Mutations in a nanobody designed against a Leptospira PF14213 domain protein

Target, a PF14213 domain protein from Leptospira: MNNSVKITFENNFLSSRENGRLKRQEVEKLLNLGNSIEFDISNIRFIAGSYADELFGVLFIKLGGEFRNRISFKVQKKEESASVISTISEALDIRLNINSTNKNPVLSNFP

Starting nanobody binder, numbered sequentially along the chain: EVQLVESGGGLVQAGGSLRLSCVASGINVAKNFMAWYRQPPGNERDWVATILGVLIIYADSVKGRFTVSRDNAKNTLYLQMNSLEPEDTATYYCWDDDNKIWGQGTLVTVSS

Backbone model:
Amino acid sequence: MNNSVKITFENNFLSSRENGRLKRQEVEKLLNLGNSIEFDISNIRFIAGSYADELFGVLFIKLGGEFRNRISFKVQKKEESASVISTISEALDIRLNINSTNKNPVLSNFP
Amino acid sequence: EVQLVESGGGLVQAGGSLRLSCVASGINVAKNFMAWYRQPPGNERDWVATILGVLIIYADSVKGRFTVSRDNAKNTLYLQMNSLEPEDTATYYCWDDDNKIWGQGTLVTVSS
């Protein structure tokens, strides 16, 4: 039985690929302990595509089919988070094109 | 022309399950920003869940009980509702945020 860990974002402007990678490494440690992650994106006003890709896009590749079992999102008001939701979705869609056919073995590397 | 048609509503006892369907035409449910809403009798429409690409987000009131899925071949969005309670009684609507189009709704009544 996995424990769910809620992750919030102190900064409401999330930018740079390096910062996304650092946050992903923090999340990966929690995932490796067997946790599931709930990202509370309610406070994010802006997220750069590169940050979203490095944090969420790379997790999508690494978790593959387990992404929906291990990762969830929380919003306070959907309308206020619509732009952030769209940016995150676009990052996942880009990665989906690379891995949607299971021709890329990267999807199998993150149990 | 964009059209969304919900079905699968009905009367169900508390603790039961029901699956709603939203058949779409004129759009691609796999690409559009889609959502489920519900309107309890005498109340405003409440957001239930959103699906965009592979991203699915649920309202807190339904997490763990409701599941969104889609069948791209049938251009259909589903809402699987488990562990239903009387407060889940509502008309359920499919919503296409890209085109700002509602379906006609399907009534779900959960009896004690």
């Amino acid at each position: 039985m996995n424990n769910s860990v809620k992750i919030t974002f102190e900064n409401n402007f999330l930018s740079s690929r390096e910062n996304g990678r650092l946050k992903r490494q923090e999340v990966e440690k929690l995932l490796n302990l067997g946790n599931s992650i709930e990202f509370d994106i309610s406070n994010i006003r802006f997220i750069a595509g590169s940050y979203a890709d490095e944090l969420f896009g790379v997790l999508f590749i690494k978790l593959g089919g387990e992404f929906r079992n291990r990762i969830s999102f929380k919003v306070q008001k959907k309308e206020e988070s619509a732009s952030v939701i769209s940016t995150i979705s676009e990052a996942l869609d880009i990665r989906l094109n690379i891995n949607s056919t299971n021709k890329n073995p990267v999807l199998s590397n993150f149990p | 022309e964009v059209q969304l048609v919900e079905s699968g509503g009905g009367l169900v006892q508390a603790g039961g399950s029901l699956r709603l369907s939203c058949v779409a035409s004129g759009i691609n449910v796999a690409k559009n920003f889609m959502a489920w809403y519900r309107q309890p009798p005498g109340n405003e429409r409440d957001w239930v869940a959103t699906i965009l690409g592979v991203l699915i987000i649920y309202a807190d009131s339904v997490k763990g009980r409701f599941t969104v899925s889609r069948d791209n071949a049938k251009n259909t969005l589903y809402l699987q509702m488990n562990s239903l309670e009387p407060e889940d009684t509502a008309t359920y609507y499919c919503w296409d945020d890209d085109n700002k189009i509602w379906g006609q709704g399907t009534l779900v009544t959960v009896s004690s």

All structures and binding outcomes here come from computation, not from measurement.

Trial 1. For binding to the target, G53I is predicted to be very harmful. The binder's G53, in CDR2, lightly brushes target residues R68, S89 and D93, and the isoleucine variant cannot be placed reliably. Glycine may supply a close fit or a backbone shape that a branched side chain disrupts. The starting design remains the running best.

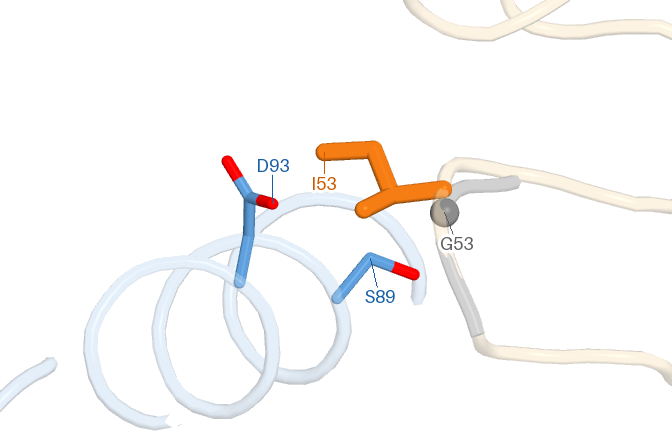
G53I near target S89 and D93, with the old side chain in gray, the new one in orange and target residues in blue. These views use one predicted model apiece and draw its polar contacts as dashes; only those that persist from model to model count as bonds in the text.

Trial 2. The predicted binding outlook for L55N+I57S is strongly negative. In CDR2, L55 lies against target F73, I85, I88 and S89, and I57 against F73, V75 and I85. The variant has no dependable binding mode. Smaller, polar side chains probably cover this hydrophobic patch poorly, although the two effects cannot be separated.

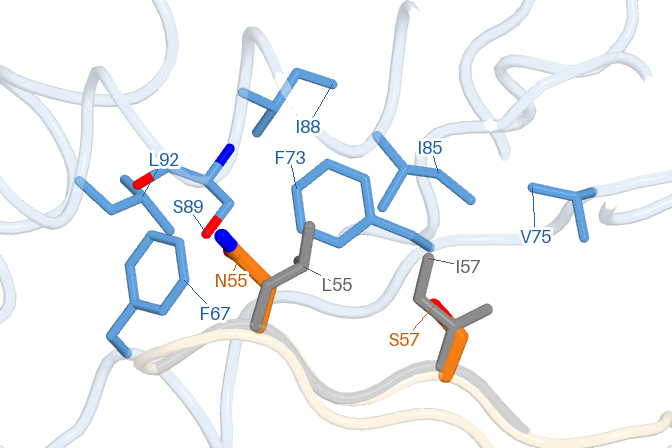
L55N+I57S laid onto the earlier design's pose, with target residues including F73, V75, I85 and I88.

Trial 3. The I57L variant is expected to bind much less strongly than the running best. Its position on the target is uncertain, even though leucine matches isoleucine in size and hydrophobicity. This suggests that the fit against target F73, V75 and I85 depends on where the side chain branches.

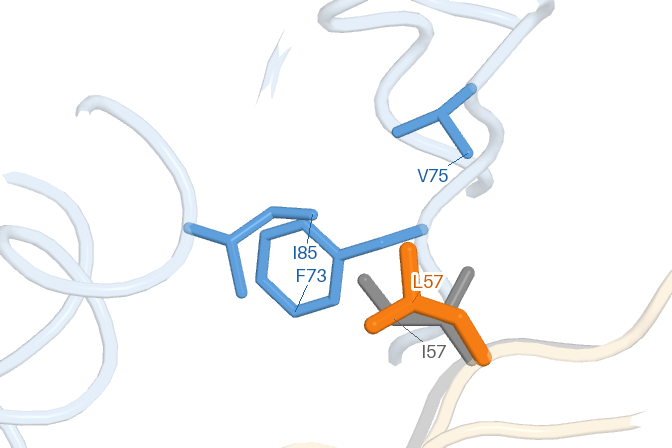
I57L with target F73, V75 and I85.

Trial 4. Compared with the running best, T50R produces far looser modelled binding. T50, in CDR2, only grazes target K78, and the arginine variant yields no reliable complex. A long, positive side chain may both crowd and repel that lysine.

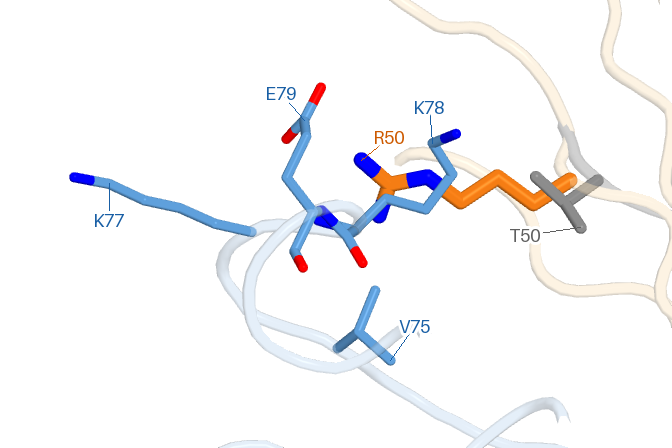
T50R laid onto the earlier design's pose, with target V75, K77, K78 and E79.

Trial 5. Calculations indicate that G53Y disfavors complex formation. The tyrosine rests against target S89 and D93, which glycine hardly reaches, so the added contact brings no net benefit. As with isoleucine, the cost may lie in accommodating a side chain at this point in the loop.

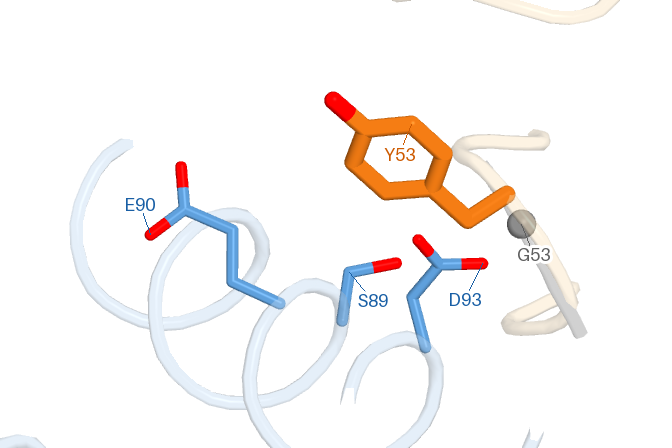
G53Y with target S89, E90 and D93.

Trial 6. Introduced into the running best, V54W+L55M greatly loosens predicted binding. V54, in CDR2, contacts target F60 and L92 and makes a backbone hydrogen bond to R68, while L55 fills the neighboring hydrophobic patch. The variant cannot be positioned with confidence. Both replacements are hydrophobic, so bulk or shape is a plausible cause, but neither mutation is tested alone.

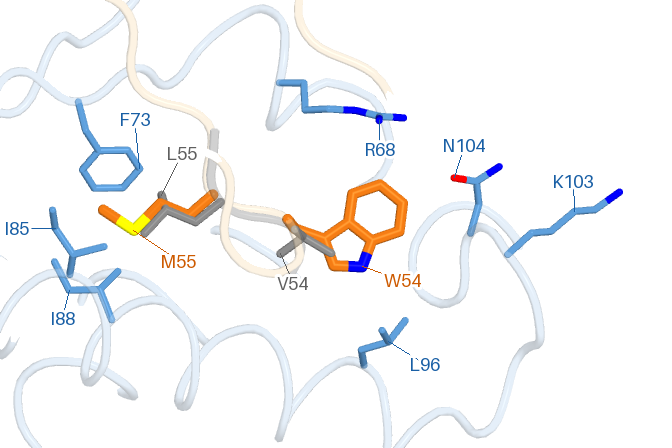
V54W+L55M with target residues including R68, F73, I85, I88 and L96.

Trial 7. For predicted binding, I56L is harmful. Both the old and the new CDR2 side chain lie against target R68, so the contacts do not explain the loss.

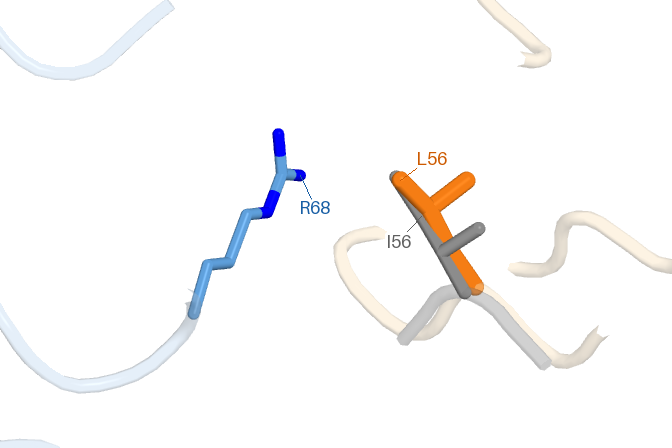
I56L with target R68.

Trial 8. The computed binding outlook for D97E is positive. This CDR3 residue forms a salt bridge with target K78 both before and after the mutation. Glutamate keeps the negative charge and adds a methylene group, which may let it meet the lysine with less strain. D97E is carried into the running best.

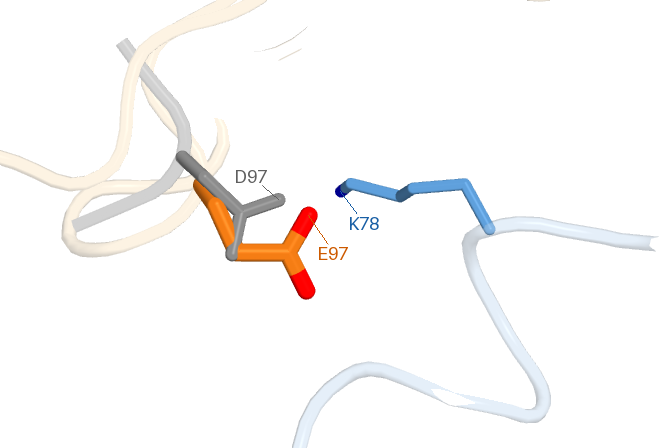
D97E with target K78.

Trial 9. The F33W+T50E variant is predicted to bind less strongly than the running best. In CDR1, W33 touches the same target residues as F33, namely K78, A82 and I85. E50 gains close contact and a salt bridge with K78, while binder L52 loses contact with target S86. The larger ring or the cost of burying a carboxylate could outweigh the new salt bridge, but the pair does not distinguish these possibilities.

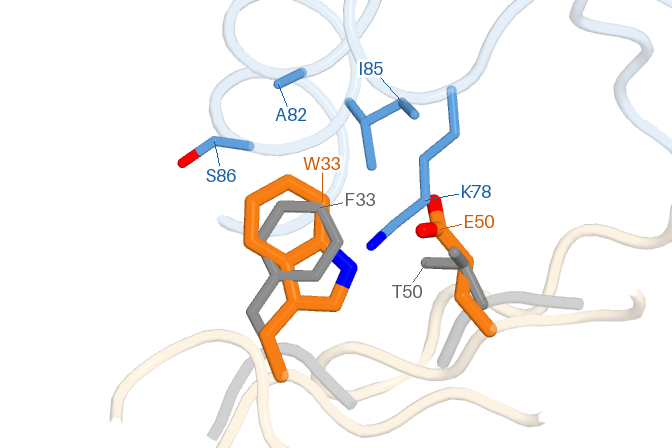
F33W+T50E with target K78, A82, I85 and S86.

Trial 10. Relative to the running best, E97Y gives much looser computed binding. Tyrosine removes the charge that pairs with target K78, and no trustworthy complex emerges. Together with trial 8, this points to a need for an acidic side chain here.

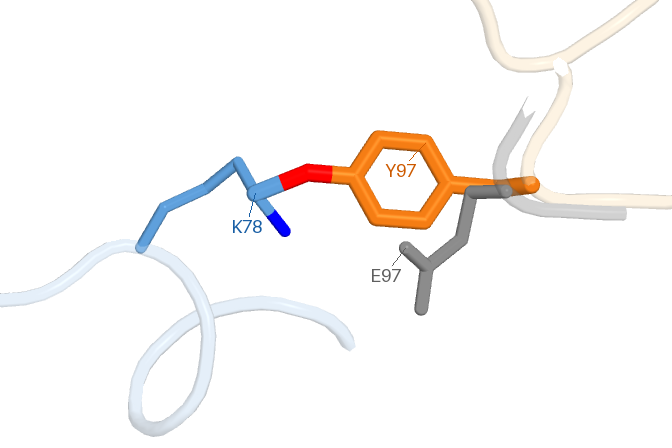
E97Y with target K78.

Trial 11. The calculations show F33L strongly disfavoring complex formation. F33 lies against target K78, A82 and I85, whereas the leucine variant has no well-defined placement. Leucine may lose the ring's packing without offering any interaction in exchange.

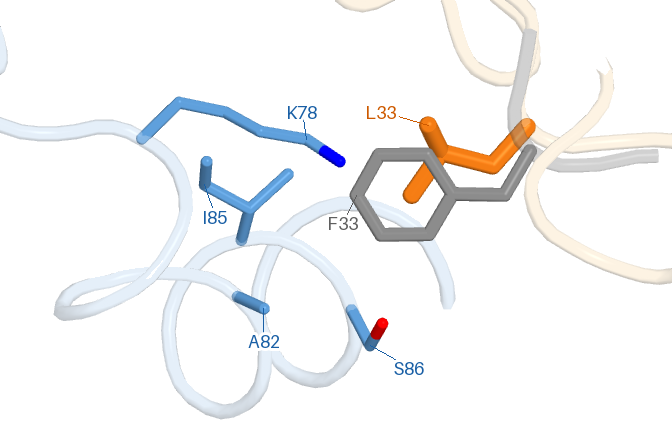
F33L with target K78, A82, I85 and S86.

Trial 12. Built into the running best, F33Q tightens predicted binding. The glutamine only skims target K78, giving up the ring's contacts with A82 and I85. Elsewhere, binder V54 gains contact with target F67 and L96, binder L52 loses target S86, and binder R70 approaches the similarly charged target R68. These mixed changes suggest a shift in how the binder sits, but do not clearly account for the gain. F33Q is retained.

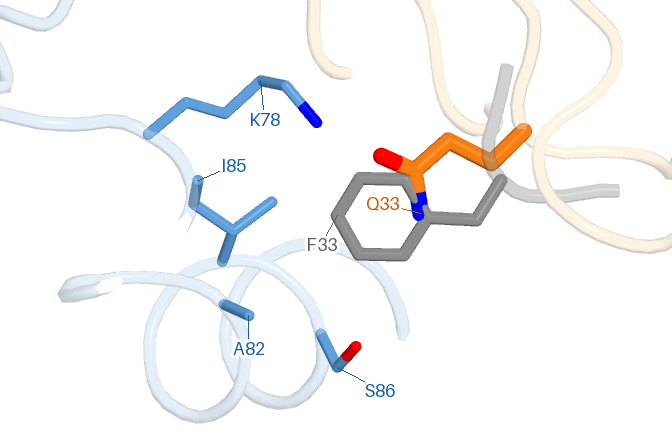
F33Q with target K78, A82, I85 and S86.

Trial 13. For binding to the target, T50I+L52H is predicted to be beneficial. I50 rests against target K78 and I85, where threonine made only slight contact with K78. H52, also in CDR2, keeps the contact and backbone hydrogen bond with target S89 and regains S86. Binder Q33 now settles against K78 and I85 and hydrogen-bonds to the backbone of target A82. Binder V54 loses target F67 and L96, and binder K63 loses a hydrogen bond to the backbone of target F73. Better filling around K78 and I85 may explain the gain, though neither mutation can be credited alone. Both join the running best.

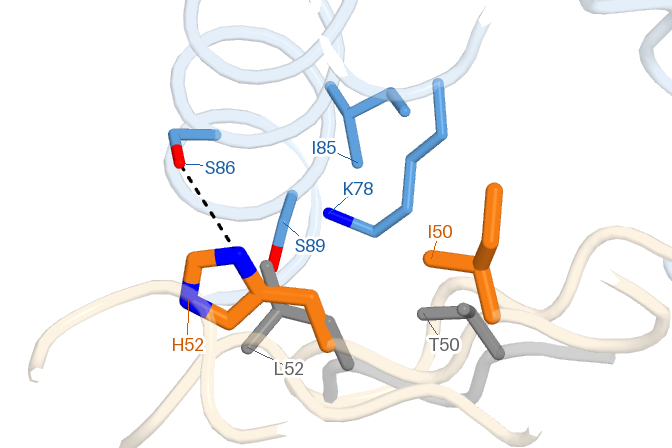
T50I+L52H with target K78, I85, S86 and S89.

Trial 14. The modelled binding outlook for Q33W is strongly negative. In the running best, Q33 hydrogen-bonds to target K78, S86 and the backbone of A82. Tryptophan contacts K78, A82 and I85 but makes none of those bonds. Binder A35 and Y37 also lose K78, and binder W47 loses its hydrogen bond to the backbone of target Q76. New hydrogen bonds from binder H52 to target S89 and from binder K63 to the target F73 backbone do not compensate. The site appears to suit an amide better than a bulky ring.

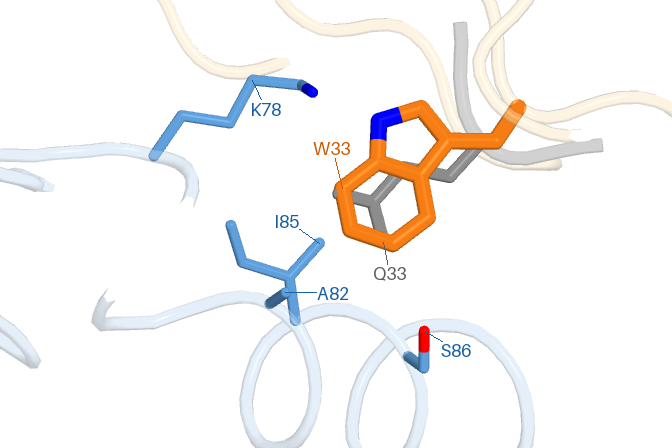
Q33W with target K78, A82, I85 and S86.

Trial 15. The I50L+G53S variant is computed to bind far less strongly than the running best. L50 keeps the contacts with target K78 and I85, and S53 adds a hydrogen bond to target D93 and a backbone hydrogen bond to target R68. Binder V54 and K63 regain the contacts lost in trial 13, but Q33 loses its hold on K78 and the A82 backbone. That loss may outweigh the gains, and either mutation could be responsible.

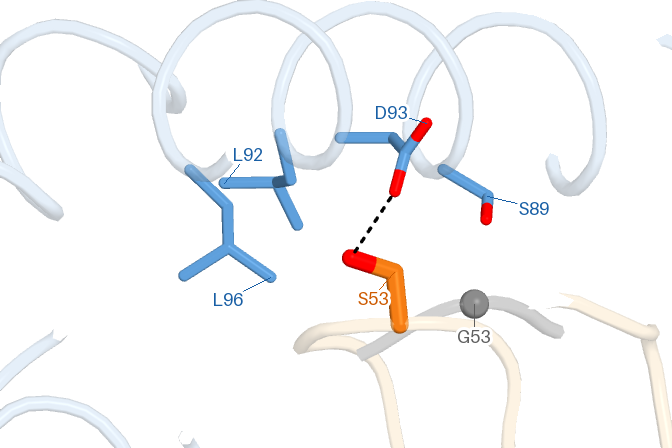
G53S with target S89, L92, D93 and L96.

Trial 16. Against the running best, H52R produces much looser predicted binding. Arginine preserves the contacts with target S86 and S89, including the backbone hydrogen bond to S89. However, binder Q33 again loses its interactions with target K78 and the A82 backbone, suggesting that the longer, charged side chain disturbs the nearby polar network.

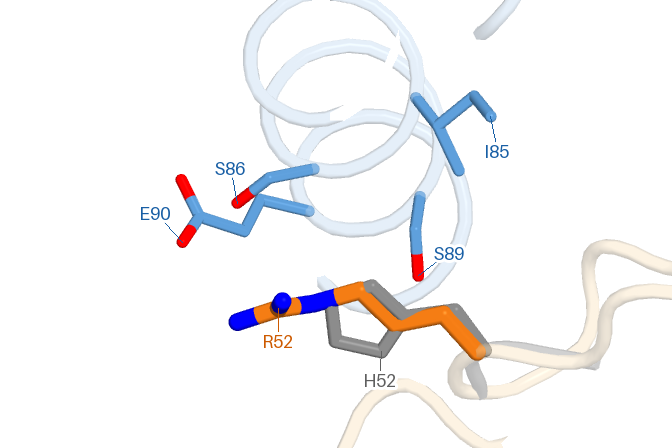
H52R with target I85, S86, S89 and E90.

The best design overall is that of trial 13, which carries F33Q+T50I+L52H+D97E. It is predicted to bind far better than the starting design, with a confidently modelled interface.

Final sequence: EVQLVESGGGLVQAGGSLRLSCVASGINVAKNQMAWYRQPPGNERDWVAIIHGVLIIYADSVKGRFTVSRDNAKNTLYLQMNSLEPEDTATYYCWDEDNKIWGQGTLVTVSS

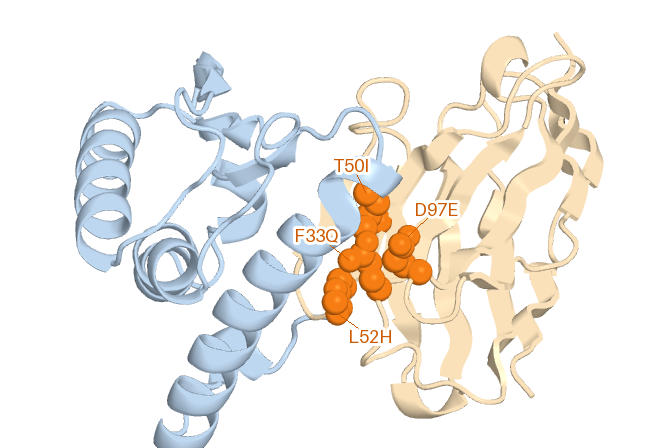
The final complex, with the target in pale blue, the binder in pale orange and side chains that differ from the start as orange spheres.

Against this target, the predictions favor a closely fitted hydrophobic CDR2. Binder V54 meets target F60, L92 and F110, while L55 and I57 together cover F73, V75, I85 and I88. Isoleucine is preferred to leucine at binder positions 56 and 57, and glycine fares best at 53. Backbone hydrogen bonds from binder positions 52 and 54 to target S89 and R68 accompany this packing.

Target K78 is the other focus. The favored arrangement gives it a salt bridge from binder E97, a hydrogen bond from Q33, and packing from I50, A35, Y37 and W47. The Q33 amide also reaches target S86 and the A82 backbone, and histidine at 52 is favored in combination with I50. In the framework, binder D60 and K63 pair with target K74 and E38, although neither is tested by mutation.

The predictions argue against arginine at binder positions 50 or 52, leucine or tryptophan at 33, tyrosine at 97, and bulky side chains at 53. They also disfavor the polar pair tried at 55 and 57, the larger pair tried at 54 and 55, and new contacts gained at the expense of the Q33 hydrogen bonds.